The target is a Halobacterial output domain-containing protein from Natrialbaceae.

Target sequence, possibly a single domain: MANGGDTADTSIRTATSQAVVEAVATAEGIPPAELCPPEYEPLHDVIDPEALDALFAPRSHGGPRPGGTVTFTYCGYDVTVETDGTVRLE

Starting nanobody, numbered sequentially along the chain: EVQLVESGGGLVQAGESLRLSCAASGSSVRLRNVGWYRQPPGKQREGVAAIFSNGKPSYAESVKGRFAISKANAKNTVYLQMNSLRPEDTAVYYCKVRPARQPYWGQGTQVTVSS

A model of the two together, with the target as the first chain:
Amino acid sequence: MANGGDTADTSIRTATSQAVVEAVATAEGIPPAELCPPEYEPLHDVIDPEALDALFAPRSHGGPRPGGTVTFTYCGYDVTVETDGTVRLE
Amino acid sequence: EVQLVESGGGLVQAGESLRLSCAASGSSVRLRNVGWYRQPPGKQREGVAAIFSNGKPSYAESVKGRFAISKANAKNTVYLQMNSLRPEDTAVYYCKVRPARQPYWGQGTQVTVSS
């Protein structure tokens, strides 16, 4: 993973897998660190987090990605990762 | 609103069994992810067991092999079968259903295990 020009970028980016965990933790009213077994399934039992992160990795200039969404069930929620990387829970 | 009622607790001797129930009611109730928690006297609430959307159970190491979680979707009820009980299992037991979107803990059900 090379992000050669990114040292001038002051924005903070959250990996998609982390954004999913944070969204569910927020919905549960707990810190993300508490989203763990035995009460909660780990994300990697549901979807490969590295693959998810790679699929939605930011483009250098933030241009539109090719189309696609990912949906799966995690911790009882229906999770949708939109084409722009936005995480939605149902 | 989803409402949860825990029941089935009591006073038992070590080595005996109890079966706890968590009855869920309310509009659009779905038992997708259900967790059992317990709060021992003077300690923080801890996770004990869960059953996930795919039906797969998960257990804390301290109860593995002794406790079994199951659900009866037709009754909107989750059970915790507790075998070979030990004094260390003494606690108030709570259930929580997901997704519920509200931080909600009921009164729980007391389990007391004497030697």

All structures and binding effects described here come from computation, with nothing measured.

With the starting nanobody as the baseline, what does S58->G + P99->L do? Computed binding goes down sharply, and the design has no reliable placement on the target. In the baseline, S58 in CDR2 rests against target P38 and hydrogen-bonds to its backbone, while P99 in CDR3 lies on target G76 and Y77. Glycine removes the hydroxyl and leucine frees a constrained backbone, so either could be responsible.

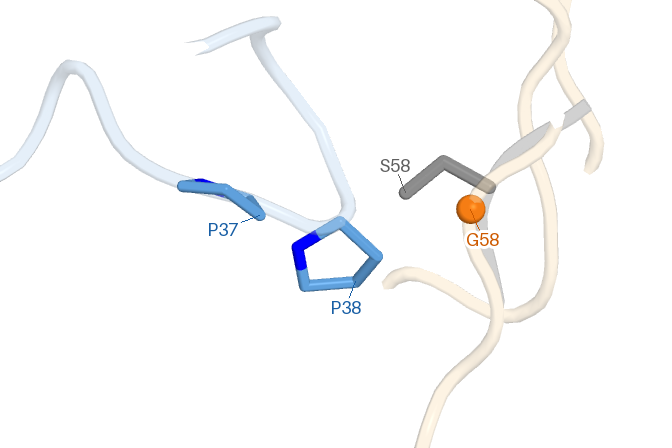
S58->G near target P37 and P38, with the old side chain gray, the new one orange and target residues blue. Here and below, any dashes link polar atoms that lie close in one sampled model; the text follows the consensus of the predictions, so the two can differ.

How does L31->I + N33->M + K56->R fare? Predicted binding is improved, and this becomes the baseline. In CDR2, K56 makes no lasting contact, but R56 forms a salt bridge with target E41, touches V46 and hydrogen-bonds to the T73 backbone. Arginine's broad, charged tip plausibly suits this spot, though no edit is tested alone. In CDR1, position 31 stays off the target, and position 33 trades target C75 for a light touch on E39. The pose shifts, moving binder R32 from target T73 and D78 toward Y77 and the E90 backbone.

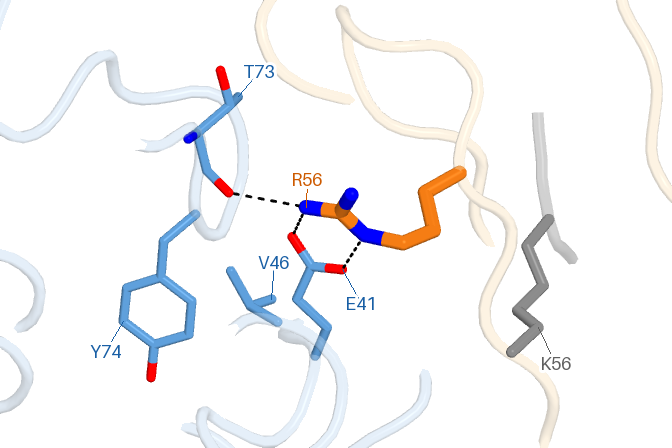
K56->R with target E41, V46, T73 and Y74.

What follows from S53->E + R56->P + S58->R, all in CDR2? Predicted binding is much weaker, with no dependable pose. Proline cannot reproduce R56's bonds to target E41 and T73, and arginine may crowd the place where S58 meets target P38. Glutamate also adds negative charge near an acidic surface, where S53 only grazes target T73 and G76.

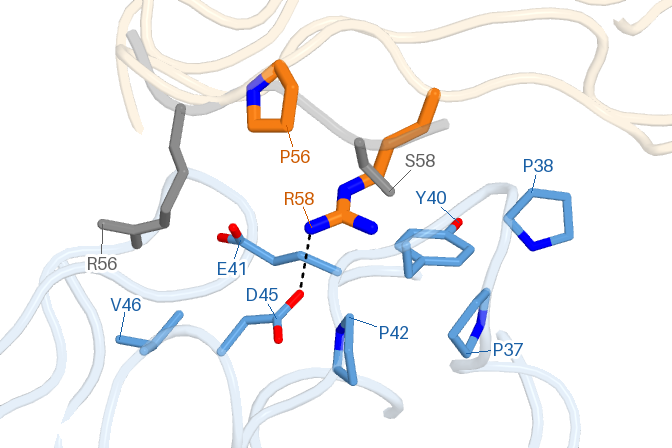
S58->R and R56->P with target P37, P38, Y40, E41, P42, D45 and V46.

What is the effect of I31->F + R56->K + R101->A? Computed binding goes down. K56 keeps the charge but loses R56's contacts with target E41, V46 and T73, suggesting that charge alone is insufficient. F31 stays off the target, and A101 in CDR3 brushes target Y77. The pose shifts, and binder R32 gives up target Y77 and E90 to pair with D78 again.

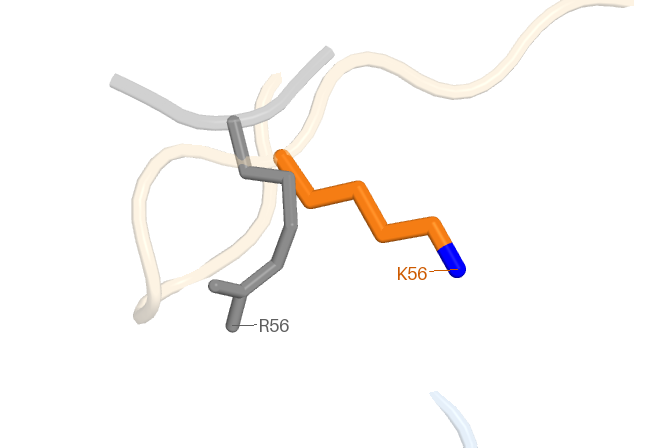
R56->K, with the old binder laid onto the new pose and no target residue close enough to draw.

What about R30->S + R56->K + R101->I? This design is predicted to diminish binding greatly, and its placement is uncertain. Of the replaced residues, only R56 has steady contacts, including its salt bridge to target E41. Removing the positive charges at 30 and 101 may further weaken attraction to the acidic target.

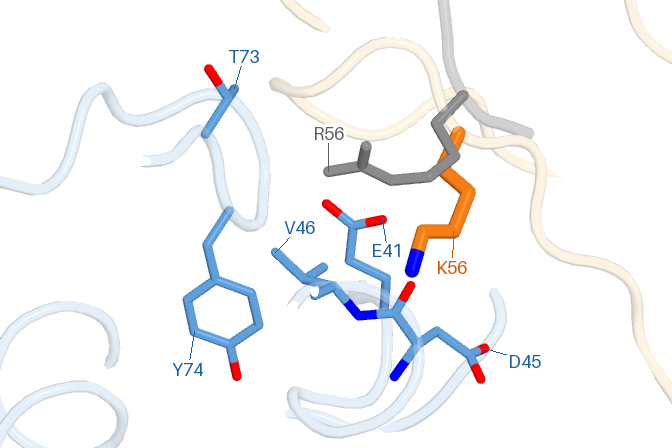
R56->K laid onto the earlier pose, with target E41, D45, V46, T73 and Y74.

How does CDR3 respond to R98->W + A100->R + R101->L? Predicted binding is greatly reduced, and no clear pose emerges. R98 lies against target E28 and Y40 and forms a salt bridge with E28, which tryptophan cannot make. A100 only skims E28 and R101 has no steady partner. The new arginine at 100 apparently does not compensate.

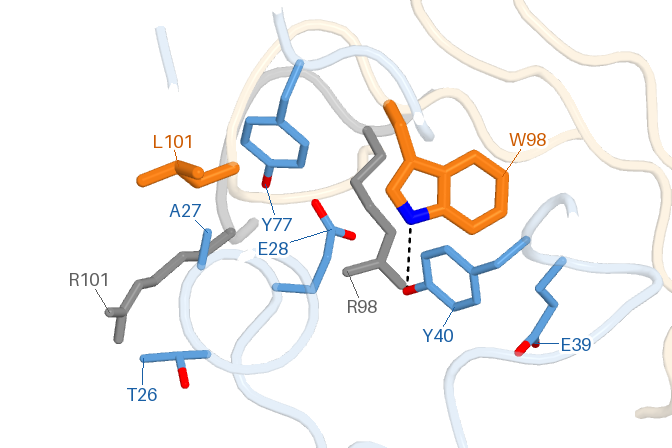
R98->W and R101->L with target T26, A27, E28, E39, Y40 and Y77.

Where does S28->I + V34->M + R56->K lead? Computed binding falls steeply, without a trustworthy pose. Binder S28 and V34 in CDR1 have no lasting target contacts, leaving R56's hold on target E41, V46 and T73 as the evident casualty. Contacts do not explain why the fall exceeds that of the first return to lysine.

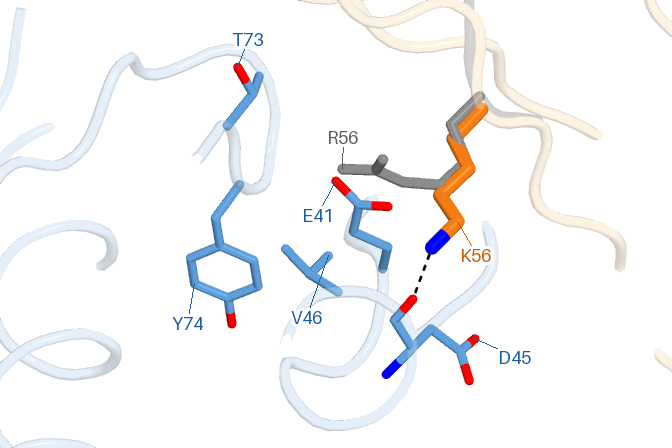
R56->K with target E41, D45, V46, T73 and Y74.

What happens with F52->L + S58->M + R101->I? Predicted binding is far weaker, and the model cannot settle on a placement. The ring of F52 in CDR2 lies against target E39, Y40, E41 and C75, a patch that leucine would probably cover less well. Methionine lacks S58's hydroxyl for the target P38 backbone, and isoleucine removes a charge that has no steady partner.

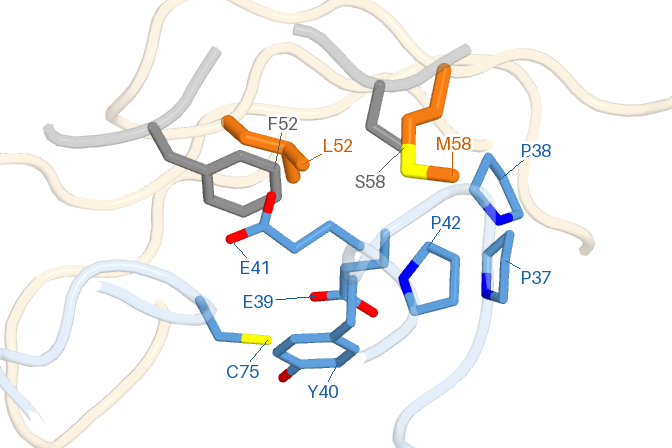
F52->L and S58->M with target P37 through P42 and C75.

What does R98->I + R101->E do? It is predicted to diminish binding severely, leaving the pose unresolved. Isoleucine cannot keep R98's salt bridge with target E28 and may not reach Y40. Although R101 has no lasting contact, reversing its charge could add repulsion near E28.

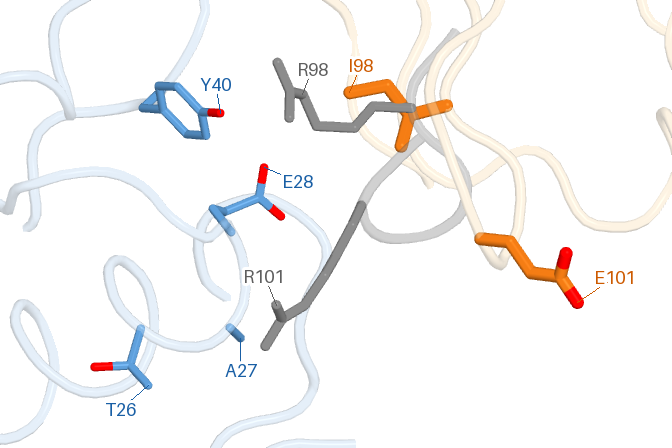
R98->I and R101->E laid onto the earlier pose, with target T26, A27, E28 and Y40.

How does N54->S + A100->G compare with the baseline? Predicted binding is stronger, and both edits are carried forward. In CDR2, S54 touches target T73 more lightly than N54 does, while G100 in CDR3 grazes target Y77 as well as E28. Binder R56 gains a hydrogen bond to the T73 side chain, and binder R101 settles against E28. The smaller residues may let their neighbors fit more closely.

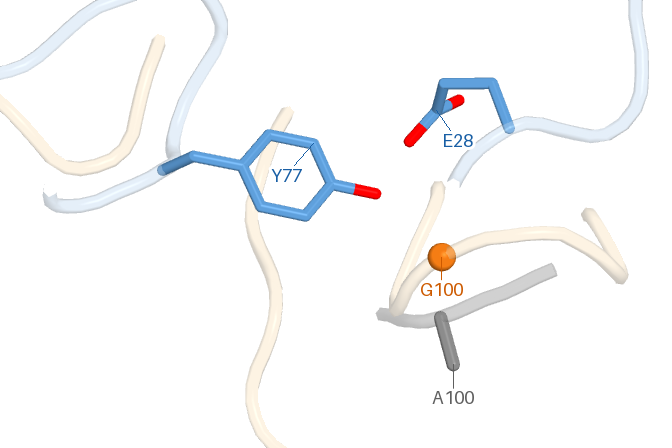
A100->G with target E28 and Y77.

What comes of R56->L + R98->H + R101->Y? Computed binding goes down a long way, and the pose shifts. L56 loses the bonds to target E41 and T73. H98 moves to target G76 and Y77, giving up R98's salt bridges with E28 and E39. Y101 merely brushes target G76, Y77 and E90, whereas R101 lies on E28 and G29 and bonds to the T26 backbone. The new contacts seem a poor exchange for charge pairing.

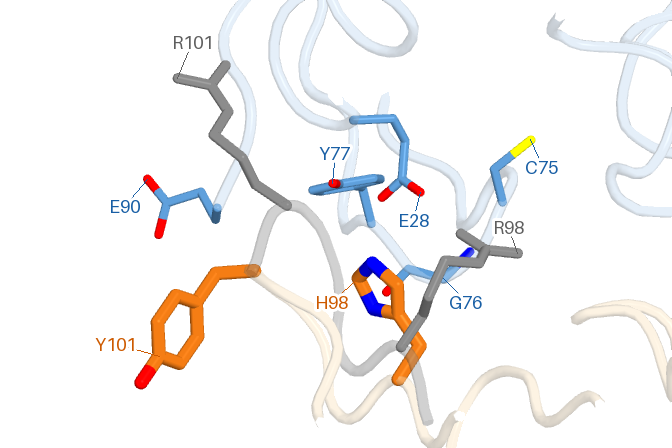
R98->H and R101->Y, with the old binder laid onto the new pose, near target E28, C75, G76, Y77 and E90.

How does R30->N + S53->P + R98->F turn out? Predicted binding is heavily reduced, with no credible pose. In the current baseline, R30 in CDR1 pairs with target D78, S53 hydrogen-bonds to the target G76 backbone, and R98 pairs with target E28 and E39. The replacements are uncharged and proline cannot donate a hydrogen bond, so any of them may contribute.

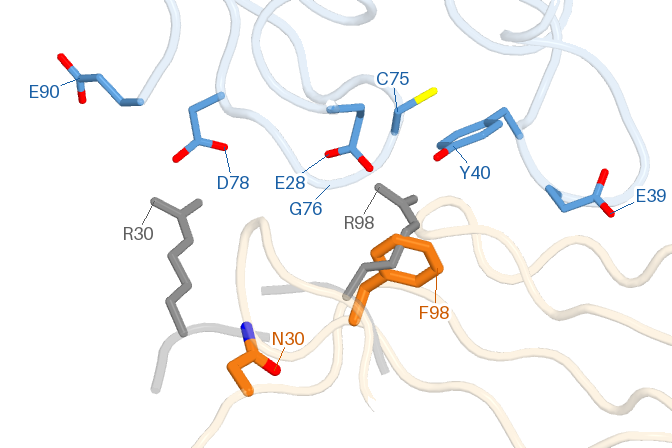
R98->F and R30->N with target E28, E39, Y40, C75, G76, D78 and E90.

What is the result of R32->V + F52->M + S58->D? Computed binding drops sharply, and the placement is unreliable. R32 lies along target G76 and Y77 and bonds to the backbones of G76 and E90, a role for which valine lacks the length and polar tip. Methionine removes F52's flat ring from the patch around target Y40, and aspartate puts a negative charge where S58 meets the target P38 backbone.

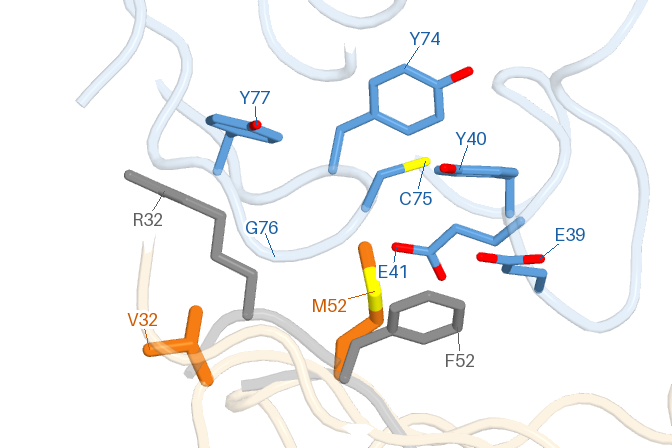
F52->M and R32->V laid onto the earlier pose, with target E39, Y40, E41 and Y74 through Y77.

What about K96->H + G100->E in CDR3? Predicted binding is much weaker, and no pose stands out. K96 forms a salt bridge with target E39, which the shorter, mostly neutral histidine is unlikely to keep. G100 sits close to target E28 and Y77, where glutamate could bring both crowding and repulsion.

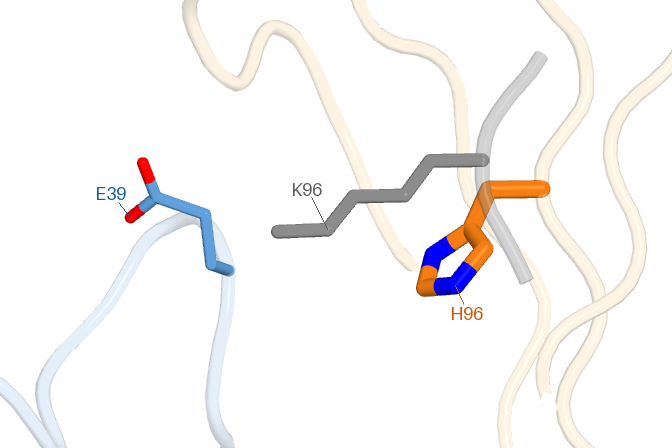
K96->H with target E39.

How does R30->N + M33->F + R98->A fare? Predicted binding is greatly reduced, and the pose is in doubt. The edits remove the charges with which R30 holds target D78 and R98 holds target E28 and E39. M33 now rests on E39, where a rigid ring may fit less easily, but its share of the loss is unknown.

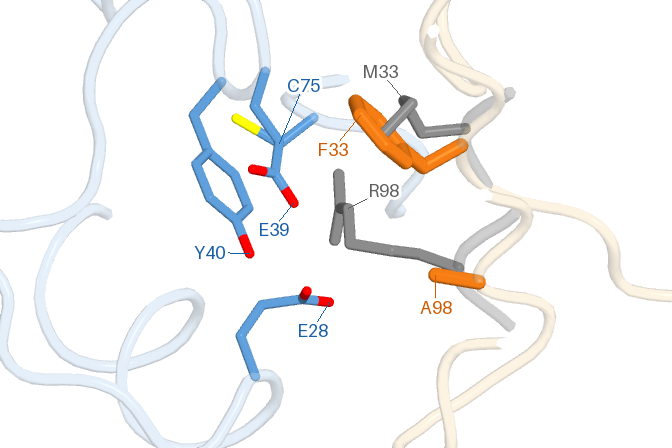
R98->A and M33->F laid onto the earlier pose, with target E28, E39, Y40 and C75.

What does R56->E + K96->N do? Computed binding goes down steeply, with no dependable placement. R56 pairs with target E41 and bonds to T73, while K96 pairs with target E39. Glutamate would face a like charge and asparagine is neutral, so the binder probably loses its grip on both acidic residues.

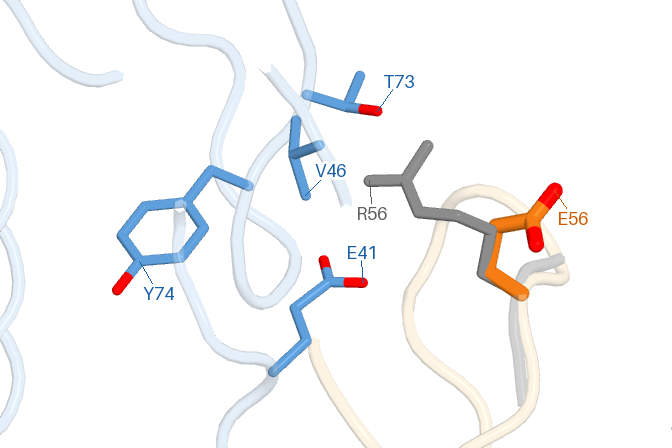
R56->E laid onto the earlier pose, with target E41, V46, T73 and Y74.

What follows from P99->A + R101->Q + P103->K in CDR3? This design is predicted to boost binding greatly and becomes the baseline. P103 has no steady contact, but K103 forms a salt bridge with target E28 and a hydrogen bond to its backbone. Q101 keeps R101's contact with target E28 and G29 while losing the bond to T26. Position 99 is off the target before and after. Binder S54 and K96 also settle against target T73 and E39, respectively. The new charge pair is a likely contributor, though removing the prolines may also help the loop adjust.

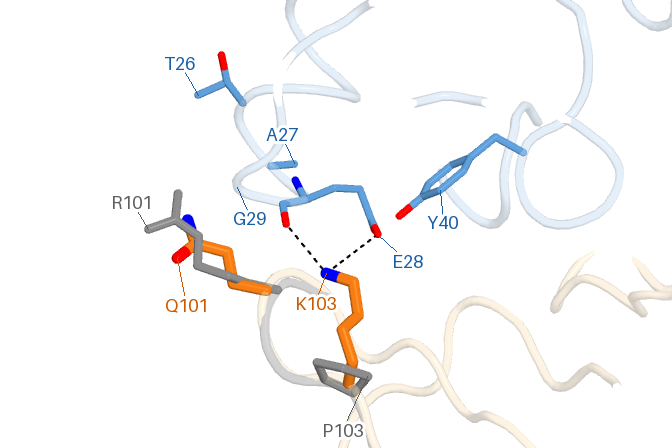
R101->Q and P103->K with target T26, A27, E28, G29 and Y40.

What happens with R56->L + R98->Y + G100->Y? Predicted binding is far weaker, and the model finds no convincing pose. Leucine cannot make R56's bonds to target E41 and T73. Tyrosine lacks the charge for R98's salt bridges with target E28 and E39, and may also forfeit its bond to the C75 backbone. A ring replacing G100 could crowd target A27, E28 and Y77.

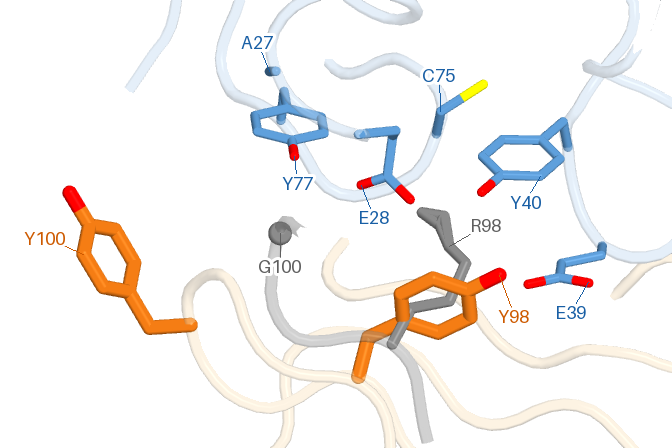
R98->Y and G100->Y laid onto the earlier pose, with target A27, E28, E39, Y40, C75 and Y77.

The best design overall carries L31->I + N33->M + N54->S + K56->R + P99->A + A100->G + R101->Q + P103->K. Its predicted binding is far stronger than that of the starting nanobody, and its interface is modelled with confidence.

Final sequence: EVQLVESGGGLVQAGESLRLSCAASGSSVRIRMVGWYRQPPGKQREGVAAIFSSGRPSYAESVKGRFAISKANAKNTVYLQMNSLRPEDTAVYYCKVRAGQQKYWGQGTQVTVSS

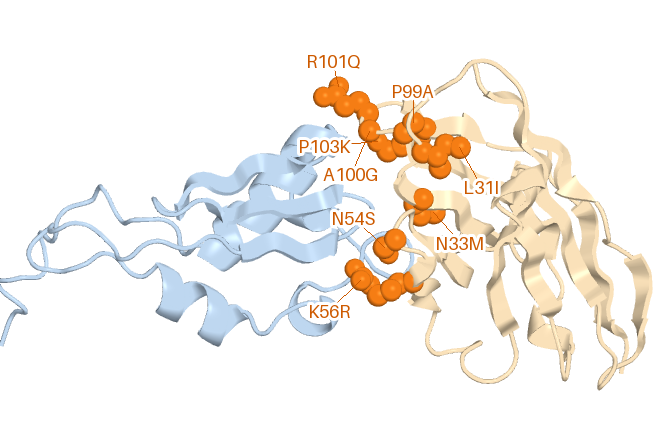
The final complex, with the target pale blue, the binder pale orange and side chains that differ from the start as orange spheres.

The predictions favor long, positively charged binder side chains facing the target's acidic residues: R56 at E41, K96 and R98 at E39, R98 and K103 at E28, and R30 at D78. Arginine appears preferable to lysine at 56, where it also bonds to target T73, and every design that replaces R98 has much weaker computed binding. Binder R32 adds hydrogen bonds to the target backbone at G76 and E90.

Among these charges, the favored design keeps aromatic F52 against target E39, Y40, E41 and C75, with M33 and framework Y37 on E39. Small serines at 53, 54 and 58 meet target G76, T73 and P38, respectively. Glycine at 100 leaves room near target E28, and neutral Q101 can lie along E28 and G29.

The predictions disfavor swapping the salt-bridging residues for neutral or aromatic ones, adding acidic side chains to the binding face, replacing F52 or R32, and putting bulky residues at 53, 58 or 100. Because every design combines edits, these preferences are inferences from patterns rather than isolated effects.